Substitutions in a minibinder against a Dinghuibacter DUF4878 protein

The target is a DUF4878 domain-containing protein from Dinghuibacter: MRKYTYLLLALVAGLWSACHAPYAKPSDPTEAGRDFINATLKADYAIADGYILQDTLNQSTYRRYKQQYTSLPDAEKDSYAKASLVIYSVDKPSDSTAVIDFSNTYKNERSRVFLVRKGGEWWVDFAKMFTDTTSAK

The starting design is a minibinder of 80 residues: EKNLILESIYRKKLDGKTNYLYRYKDEDDEDDDYIDIYIDEDGNLIYVENGKVKFVTDDELKEYLKSKGVDPDNVKIPFF

Modelled complex:
């Protein structure tokens, strides 16, 4: 009876020591944006999917982007996955909005990612990445 | 057959609602022709014809694209 008590405690202790924290979205918008961009580069959709703002426009635009990305040749996907993220600037127009100006070392083209805070979390306004930059020219 | 790539998304206001215009261009950039697809705030595909808004299904959109010489499977979003 008492020997089984030690075995049960050892089993519980073993389970406790093997527990790892699941991914948690950062409270900092700069780190959230870095995590999203890196996840997209590596096709880590367990992480990237959770960042997309939950309106229909964002979800449909992201789904199409993801479908096309997964259809790339493996060599090209590997090149994106090995790329390093380069951040040029972070603008925080309010406590609930952020804009990250970035590129990656494979594509070498500047883009912007737009983040909004909603429901205590940071979300990516993915469709906005393709909006209205041509009107400034 | 044309290979379209998304150039820009524009916000448009129709009947007091915000709608989105997806403007596609030919990747070869030989023509100045654009193909515009409207999506309302609720994500419904809409088509404007003679000043009238018409909702379209995915199948109707595919037939429209084919009539313009576009393979519906060759409409792309640029990667970043």
């Amino acid at each position: 009876m008492r020997k089984y008590t030690y075995l049960l405690l050892a089993l519980v202790a073993g389970l406790w020591s093997a527990c790892h924290a699941p991914y948690a979205k950062p409270s900092d918008p700069t780190e959230a944006g870095r995590d999203f961009i890196n996840a997209t580069l590596k096709a880590d959709y367990a992480i990237a999917d959770g960042y997309i703002l939950q309106d229909t426009l964002n979800q449909s635009t992201y789904r199409r982007y993801k479908q096309q990305y997964t259809s790339l040749p493996d060599a090209e996907k590997d090149s994106y996955a090995k790329a390093s993220l380069v951040i040029y600037s972070v603008d925080k127009p309010s406590d609930s909005t952020a804009v990250i100006d970035f590129s990656n070392t494979y594509k070498n083209e500047r883009s912007r990612v737009f983040l909004v805070r909603k429901g205590g979390e940071w979300w990516v306004d993915f469709a906005k990445m393709f909006t209205d930059t041509t009107s400034a020219k | 057959e044309k290979n379209l790539i998304l150039e820009s998304i524009y916000r448009k206001k129709l009947d007091g609602k915000t709608n989105y215009l997806y403007r596609y261009k030919d990747e070869d950039d030989e023509d100045d022709d654009y193909i515009d697809i409207y999506i309302d705030e609720d994500g419904n595909l809409i088509y404007v014809e003679n000043g009238k808004v018409k909702f379209v299904t995915d199948d109707e959109l595919k037939e429209y694209l084919k009539s313009k010489g576009v393979d519906p499977d060759n409409v792309k979003i640029p990667f970043f």

The site on the target is largely helical. It includes the aromatic residues F36, Y65, Y69, Y80, F102, F126 and F130, the nonpolar L57, L72 and M129, and polar or charged residues such as T61, R64, Q68, N104 and D132. All structures and effects described here come from computational prediction, not measurement.

The first variant changes four binder loop residues, G43→F + I77→N + F79→E + F80→I. The starting design has no reliable placement on the target, so their original contacts are unknown. Predicted binding is reduced, and the variant is set aside. It cannot be placed reliably either, although losing nonpolar surface from the binder's tail is one possible cost.

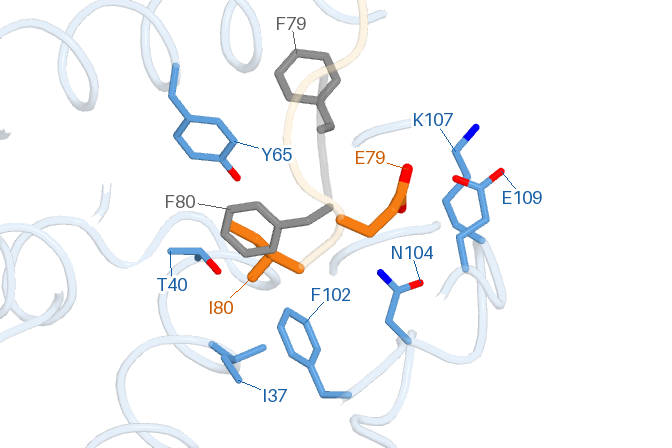
F80→I and F79→E near target Y65, F102 and K107, with old side chains in gray, new ones in orange and target residues in blue. These views use one predicted model apiece and draw its polar contacts as dashes; the description keeps to bonds found in a majority of the models.

Next, I9→P + K12→F + P78→V + F80→I alters the binder's first strand and tail, again without known contacts. This form is predicted to perform worse than the starting design, and its position remains uncertain. Proline lacks the backbone NH used in strand pairing and may disturb the fold, but its effect is not isolated.

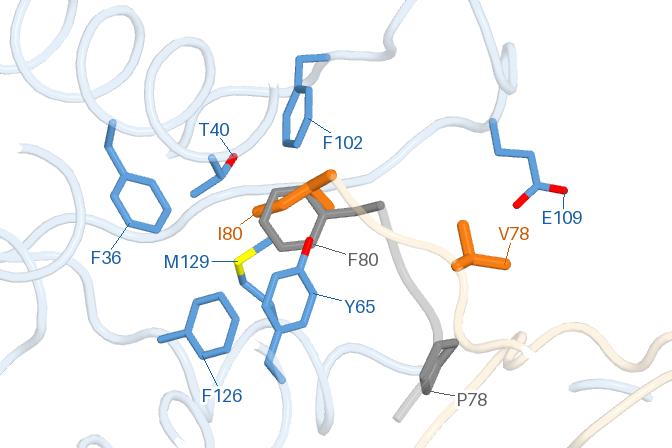
F80→I and P78→V with target F36, Y65, F102 and M129.

Y22→L replaces a tyrosine with no established partners in the binder's second strand. It has a roughly neutral influence on modelled binding and is not kept. Neither form settles convincingly on the target, so the tie says little about what tyrosine could do in a formed interface.

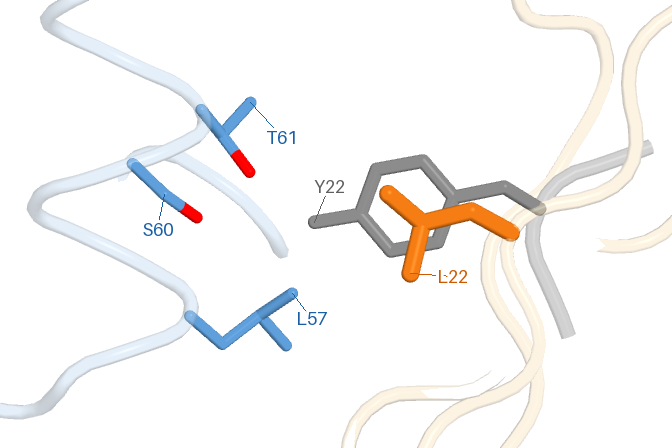
Y22→L beside target L57, S60 and T61.

I9→V + F80→I shrinks two nonpolar binder side chains whose partners are likewise unresolved. Predicted binding is essentially unchanged, and no dependable arrangement emerges. The starting design remains the best design so far.

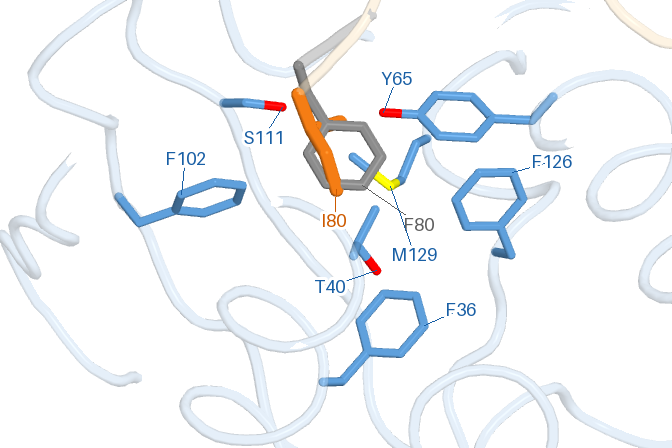
F80→I among target F36, T40, Y65 and F126.

D58→E + F79→L lengthens an acidic side chain in the binder's helix and exchanges a tail ring for leucine, with no earlier contacts to go by. The variant performs better in the prediction and becomes the best design so far. The complex now has a credible structure: binder L79 rests against target Y65, L72 and Y80, and its backbone hydrogen-bonds to target K107. Binder E58 has no consistent partner, which suggests that the fit of leucine matters more, although the two substitutions are not tested apart.

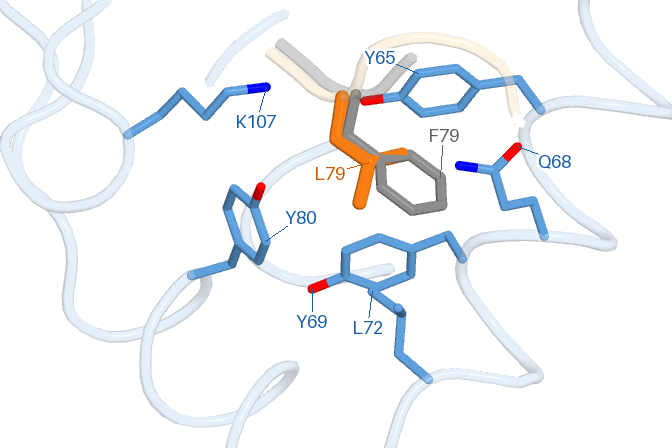
F79→L with target Y65, L72, Y80 and K107.

F80→L changes the binder's last residue, whose ring lies among target F36, Y65, F102, F126, M129 and F130 while its backbone hydrogen-bonds to Y65. The substitution favors predicted binding and is carried forward. Leucine contacts target F36, T40, Y65, F102 and M129, keeps the backbone bond to Y65 and adds one to N104. In this version of the binder, a smaller side chain may let the chain end sit more comfortably in the pocket.

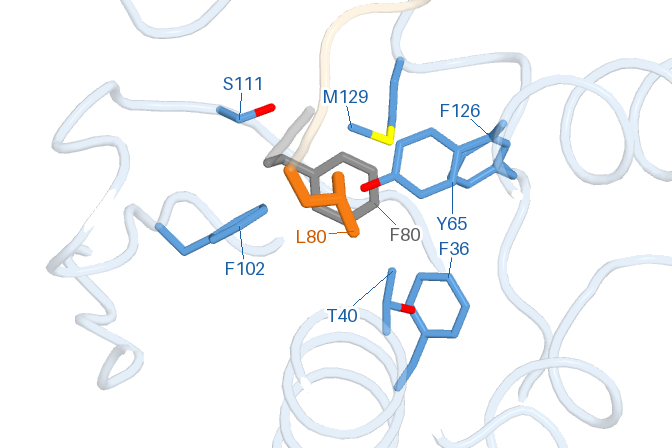
F80→L surrounded by target F36, T40, Y65, F102 and M129.

L45→M + V56→T involves two binder loop residues: L45 grazes target R64, and V56 makes no lasting contact. Computed binding is reduced, so both are dropped. Yet M45 now lies against target R64, and binder Y10 gains a hydrogen bond to target D132. These contacts do not explain the loss; a polar threonine at position 56 may suit the binder's own packing less well.

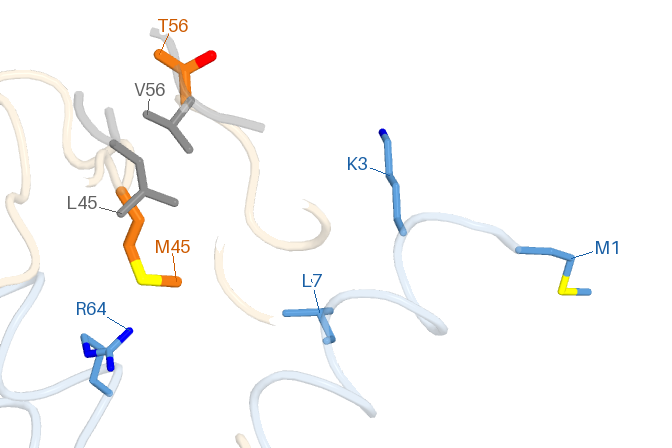
L45→M and V56→T with target M1, K3, L7 and R64.

V56→I adds a carbon to that same binder valine, which has no regular target partner. This form is predicted to perform better than the best design so far and replaces it. Isoleucine makes no stable target contact either. It may improve packing within the binder, a reading that also fits the result for the threonine variant.

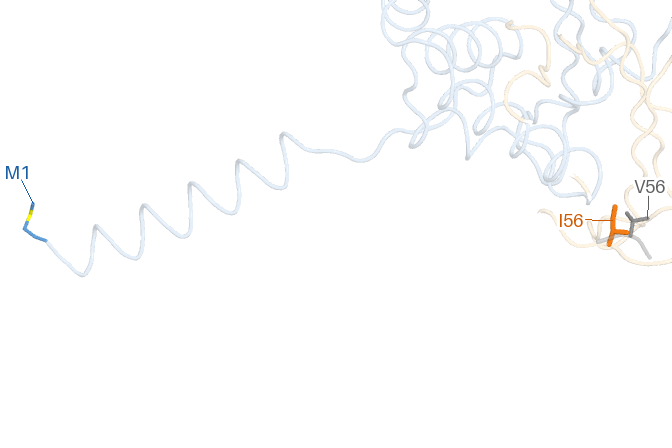
V56→I with target M1.

The next variant is E7→D + Y22→L + E58→A + I77→T. Binder E7 and E58 brush target F130 and R64, respectively. Binder Y22 lies against target L57 and T61 and hydrogen-bonds to the side chain and backbone of T61. Binder I77 contacts target R64, Y65 and F130, with a backbone hydrogen bond to Q68. The combination strongly disfavors predicted binding and is discarded.

L22 only skims target L57, D7 and A58 lose touch with the target, and T77 keeps its packing without the bond to Q68. Binder L79 reaches target Y69, but binder L80 loses its bond to target Y65. Lost hydrogen bonds are a plausible cause. Y22→L was neutral earlier, but in a design with no defined interface to lose.

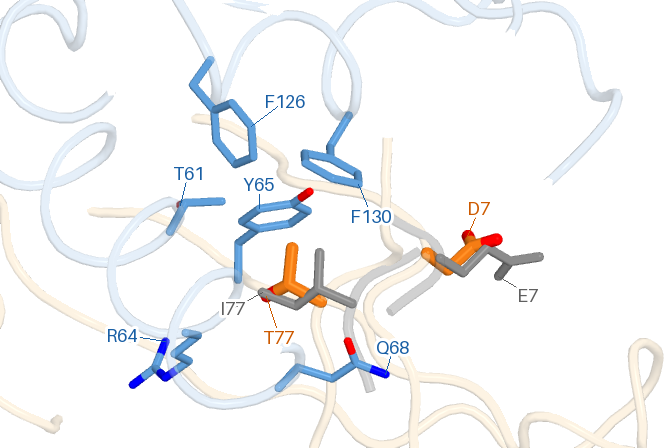
I77→T and E7→D near target R64, Y65, Q68 and F130.

In E41→A + L80→F, binder E41 starts with a backbone hydrogen bond to target T56. Binder L80 fills the pocket of target F36, T40, Y65, F102, F126 and M129, with backbone bonds to Y65 and N104. Predicted binding is greatly reduced, and the pair is not kept. A41 loses the bond to target T56, and binder I9 leaves target L57, though binder I77 gains target T61. Binder F80 has the same pocket neighbors, with a backbone bond shifted from target Y65 to target Y80. Either substitution could be responsible.

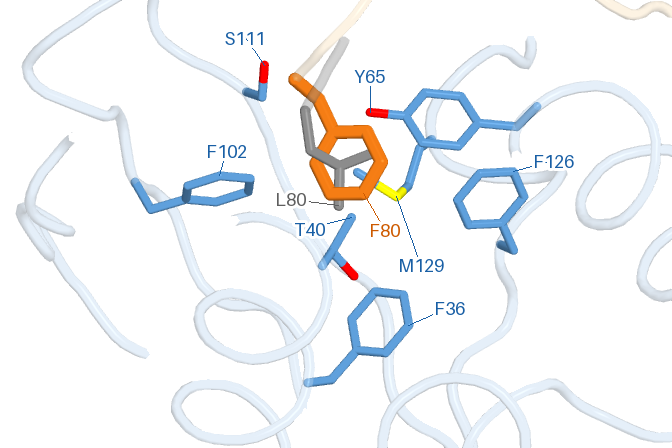
L80→F among target F36, Y65, F102 and F126.

Y22→F + I77→N + L79→E + L80→I changes the binder tyrosine bonded to target T61 and three tail residues that all lie against target Y65. This form is predicted to perform far worse than the best design so far, and it can no longer be placed with confidence. Removing the tyrosine hydroxyl while putting polar and charged groups against a nonpolar surface probably undermines several anchors at once.

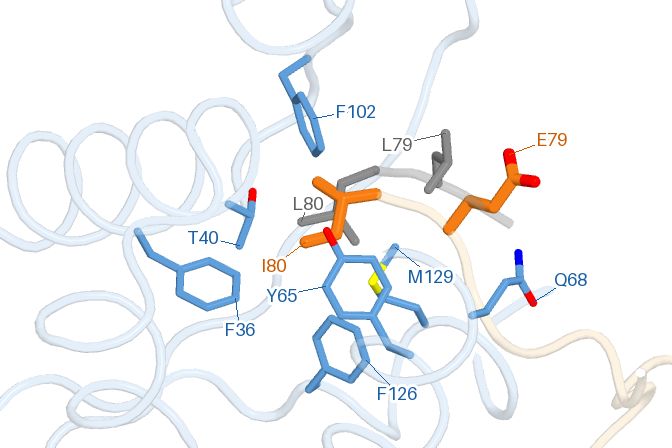
L80→I and L79→E with target F36, Y65, Q68 and F102.

E7→A + E41→R + L45→A + L79→R comes next. Binder E7 and L45 lightly touch target F130 and R64, respectively, E41 bonds to target T56, and L79 sits against target Y65, L72 and Y80. The set strongly disfavors modelled binding and is dropped. R41 keeps the backbone bond, A7 still grazes the target, and A45 loses contact. R79 lies along target Y65, Y69 and Y80 and bonds to the Y65 backbone, but no longer meets L72. Binder K76 leaves target Q68, while I77 gains target T61. Partly burying a charge at position 79 may cost more than the new bond returns, though the other substitutions could contribute.

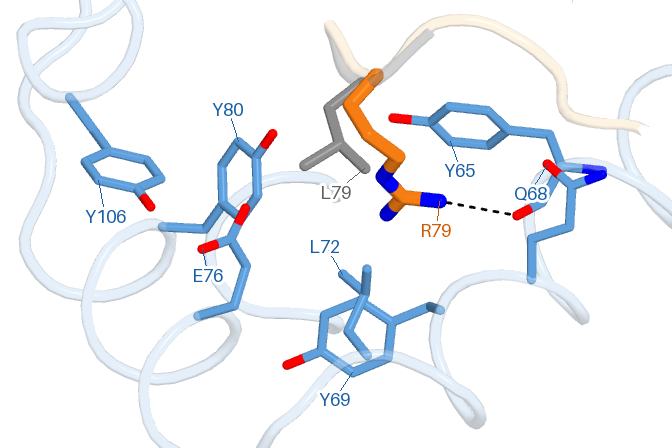
L79→R beside target Y65, Y69, L72 and Y80.

V75→L enlarges a binder loop residue in marginal contact with target Q68. Binding is predicted to be reduced, so valine stays. Leucine touches Q68 just as lightly, while binder L80 loses contact with target F102. Extra bulk just before the tail may shift how its end is seated.

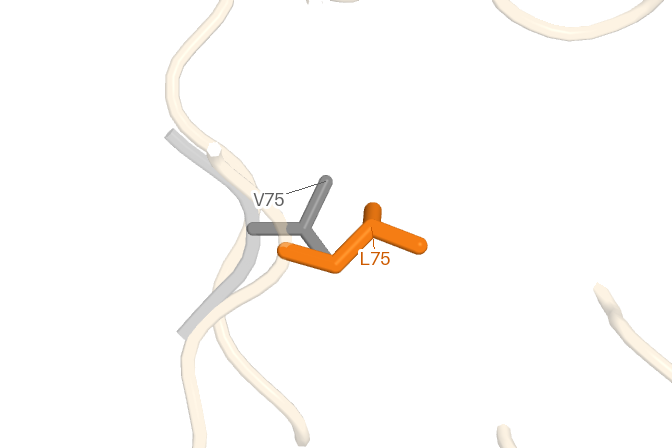
V75→L, with no target residue near enough to be drawn.

R11→H + L80→F changes a binder strand residue that skims target L57, along with the leucine in the aromatic pocket. The variant performs worse in the prediction than the best design so far and is not adopted. H11 still only skims L57. Binder F80 occupies the pocket without the contact to target T40 or the backbone bonds to Y65 and N104, which may account for the decline.

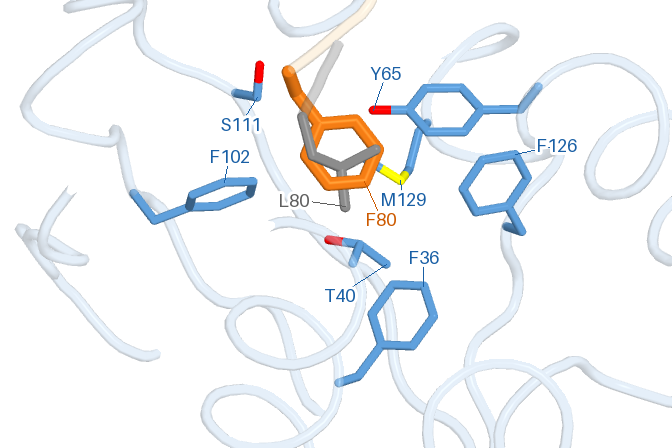
L80→F with target F36, T40, Y65 and M129.

R11→H + N19→V + Y47→F + L80→F repeats that pair and adds substitutions at two binder strand positions with no persistent target contact. The combination strongly favors predicted binding and becomes the best design so far. H11 now rests on target L57, and binder F80 fills the pocket, T40 included, with backbone bonds to target Y80 and N104. Binder S8 bonds to the backbone of target D132, I9 reaches target A127, and Y22 trades target L57 for R64. Binder K76 loses target Q68.

V19 and F47 still make no lasting target contact, yet they are all that separates this variant from the previous one. One or both of these more hydrophobic residues may stabilize the binder's sheet, and so change how it presents the residues that do touch.

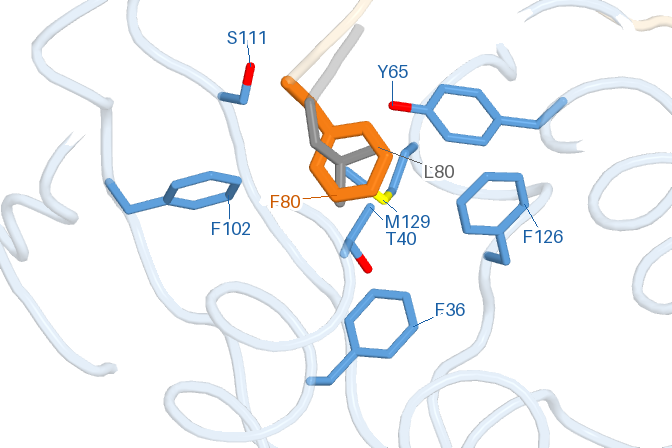
L80→F among target F36, T40, Y65, F102, F126 and M129.

I39→R replaces a residue in the binder's third strand that lightly touches target S60 and R64. Predicted binding is sharply reduced, and isoleucine is retained. The arginine lies close to target R64, so repulsion between like charges is a likely cause. Binder Y10 and Y24 gain hydrogen bonds to target D132 and R64, respectively. However, binder S8 and Y22 lose their bonds to the backbone of target D132 and T61, and I9 leaves target A127.

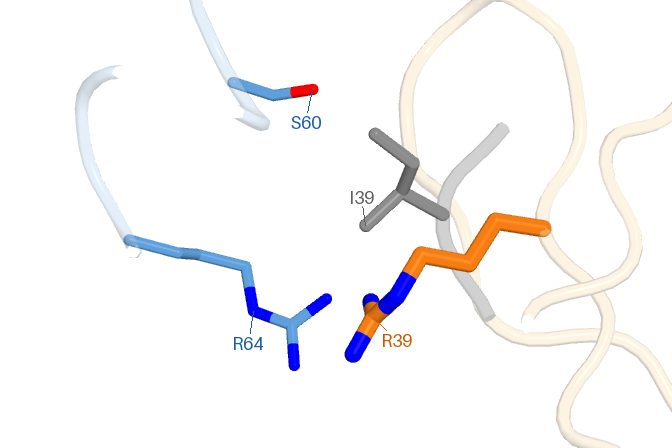
I39→R beside target S60 and R64.

In Y10→L + L79→V, binder Y10 starts in slight contact with target S135 and K137, and L79 lies against target Y65, Y69, L72 and Y80. This form is predicted to perform far worse than the best design so far and is discarded. L10 grazes target D132, while V79 keeps the leucine's neighbors and adds target Q68 and a backbone bond to target Y80. Binder Y22, K76 and F80 also regain contacts. Against this, binder S8 and I77 lose hydrogen bonds to target D132 and Q68, and E58 loses a salt bridge with target R64. The shorter, beta-branched valine may pull the tail out of position, but Y10→L could be equally responsible.

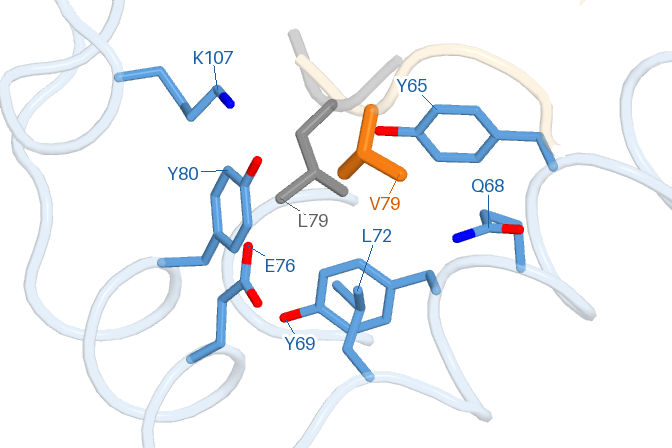
L79→V with target Y65, Q68, Y69, L72 and Y80.

The best design overall carries R11→H + N19→V + Y47→F + V56→I + D58→E + F79→L, with position 80 back at phenylalanine. It is predicted to bind far better than the starting design, through a confidently modelled interface.

Its sequence is: EKNLILESIYHKKLDGKTVYLYRYKDEDDEDDDYIDIYIDEDGNLIFVENGKVKFITEDELKEYLKSKGVDPDNVKIPLF

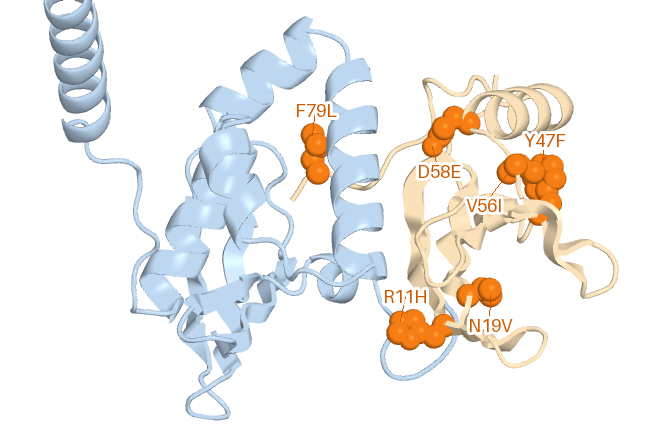
The whole final complex, with the target in pale blue, the binder in pale orange and side chains that differ from the start as orange spheres.

For this target, the predictions favor a nonpolar binder tail laid across the aromatic surface. Binder I77 and P78 cover target F130, and leucine at position 79 fits among target Y65, Y69, L72 and Y80. Binder position 80 calls for a large hydrophobic side chain in the pocket around target F36, F102 and M129, with its backbone free to bond to N104. Whether leucine or phenylalanine serves there appears to depend on the rest of the binder.

Beyond the tail, the favored design pairs the backbone of binder I9 with target F130, supported by L6 packing and hydrogen bonds from the small, polar S8. Binder I9, H11 and Y20 cover target L57, the Y22 hydroxyl bonds to target T61, the E41 backbone meets target T56, and acidic E58 pairs with target R64. Hydrophobic residues away from the interface, I56 and the V19 and F47 pair, are favored too. The predictions argue against a positive charge at binder position 39 beside target R64 and against leucine at 75. Less certainly, because these came in combinations, they also disfavor polar residues at 77, charged or shorter ones at 79, and loss of the hydroxyl at 22.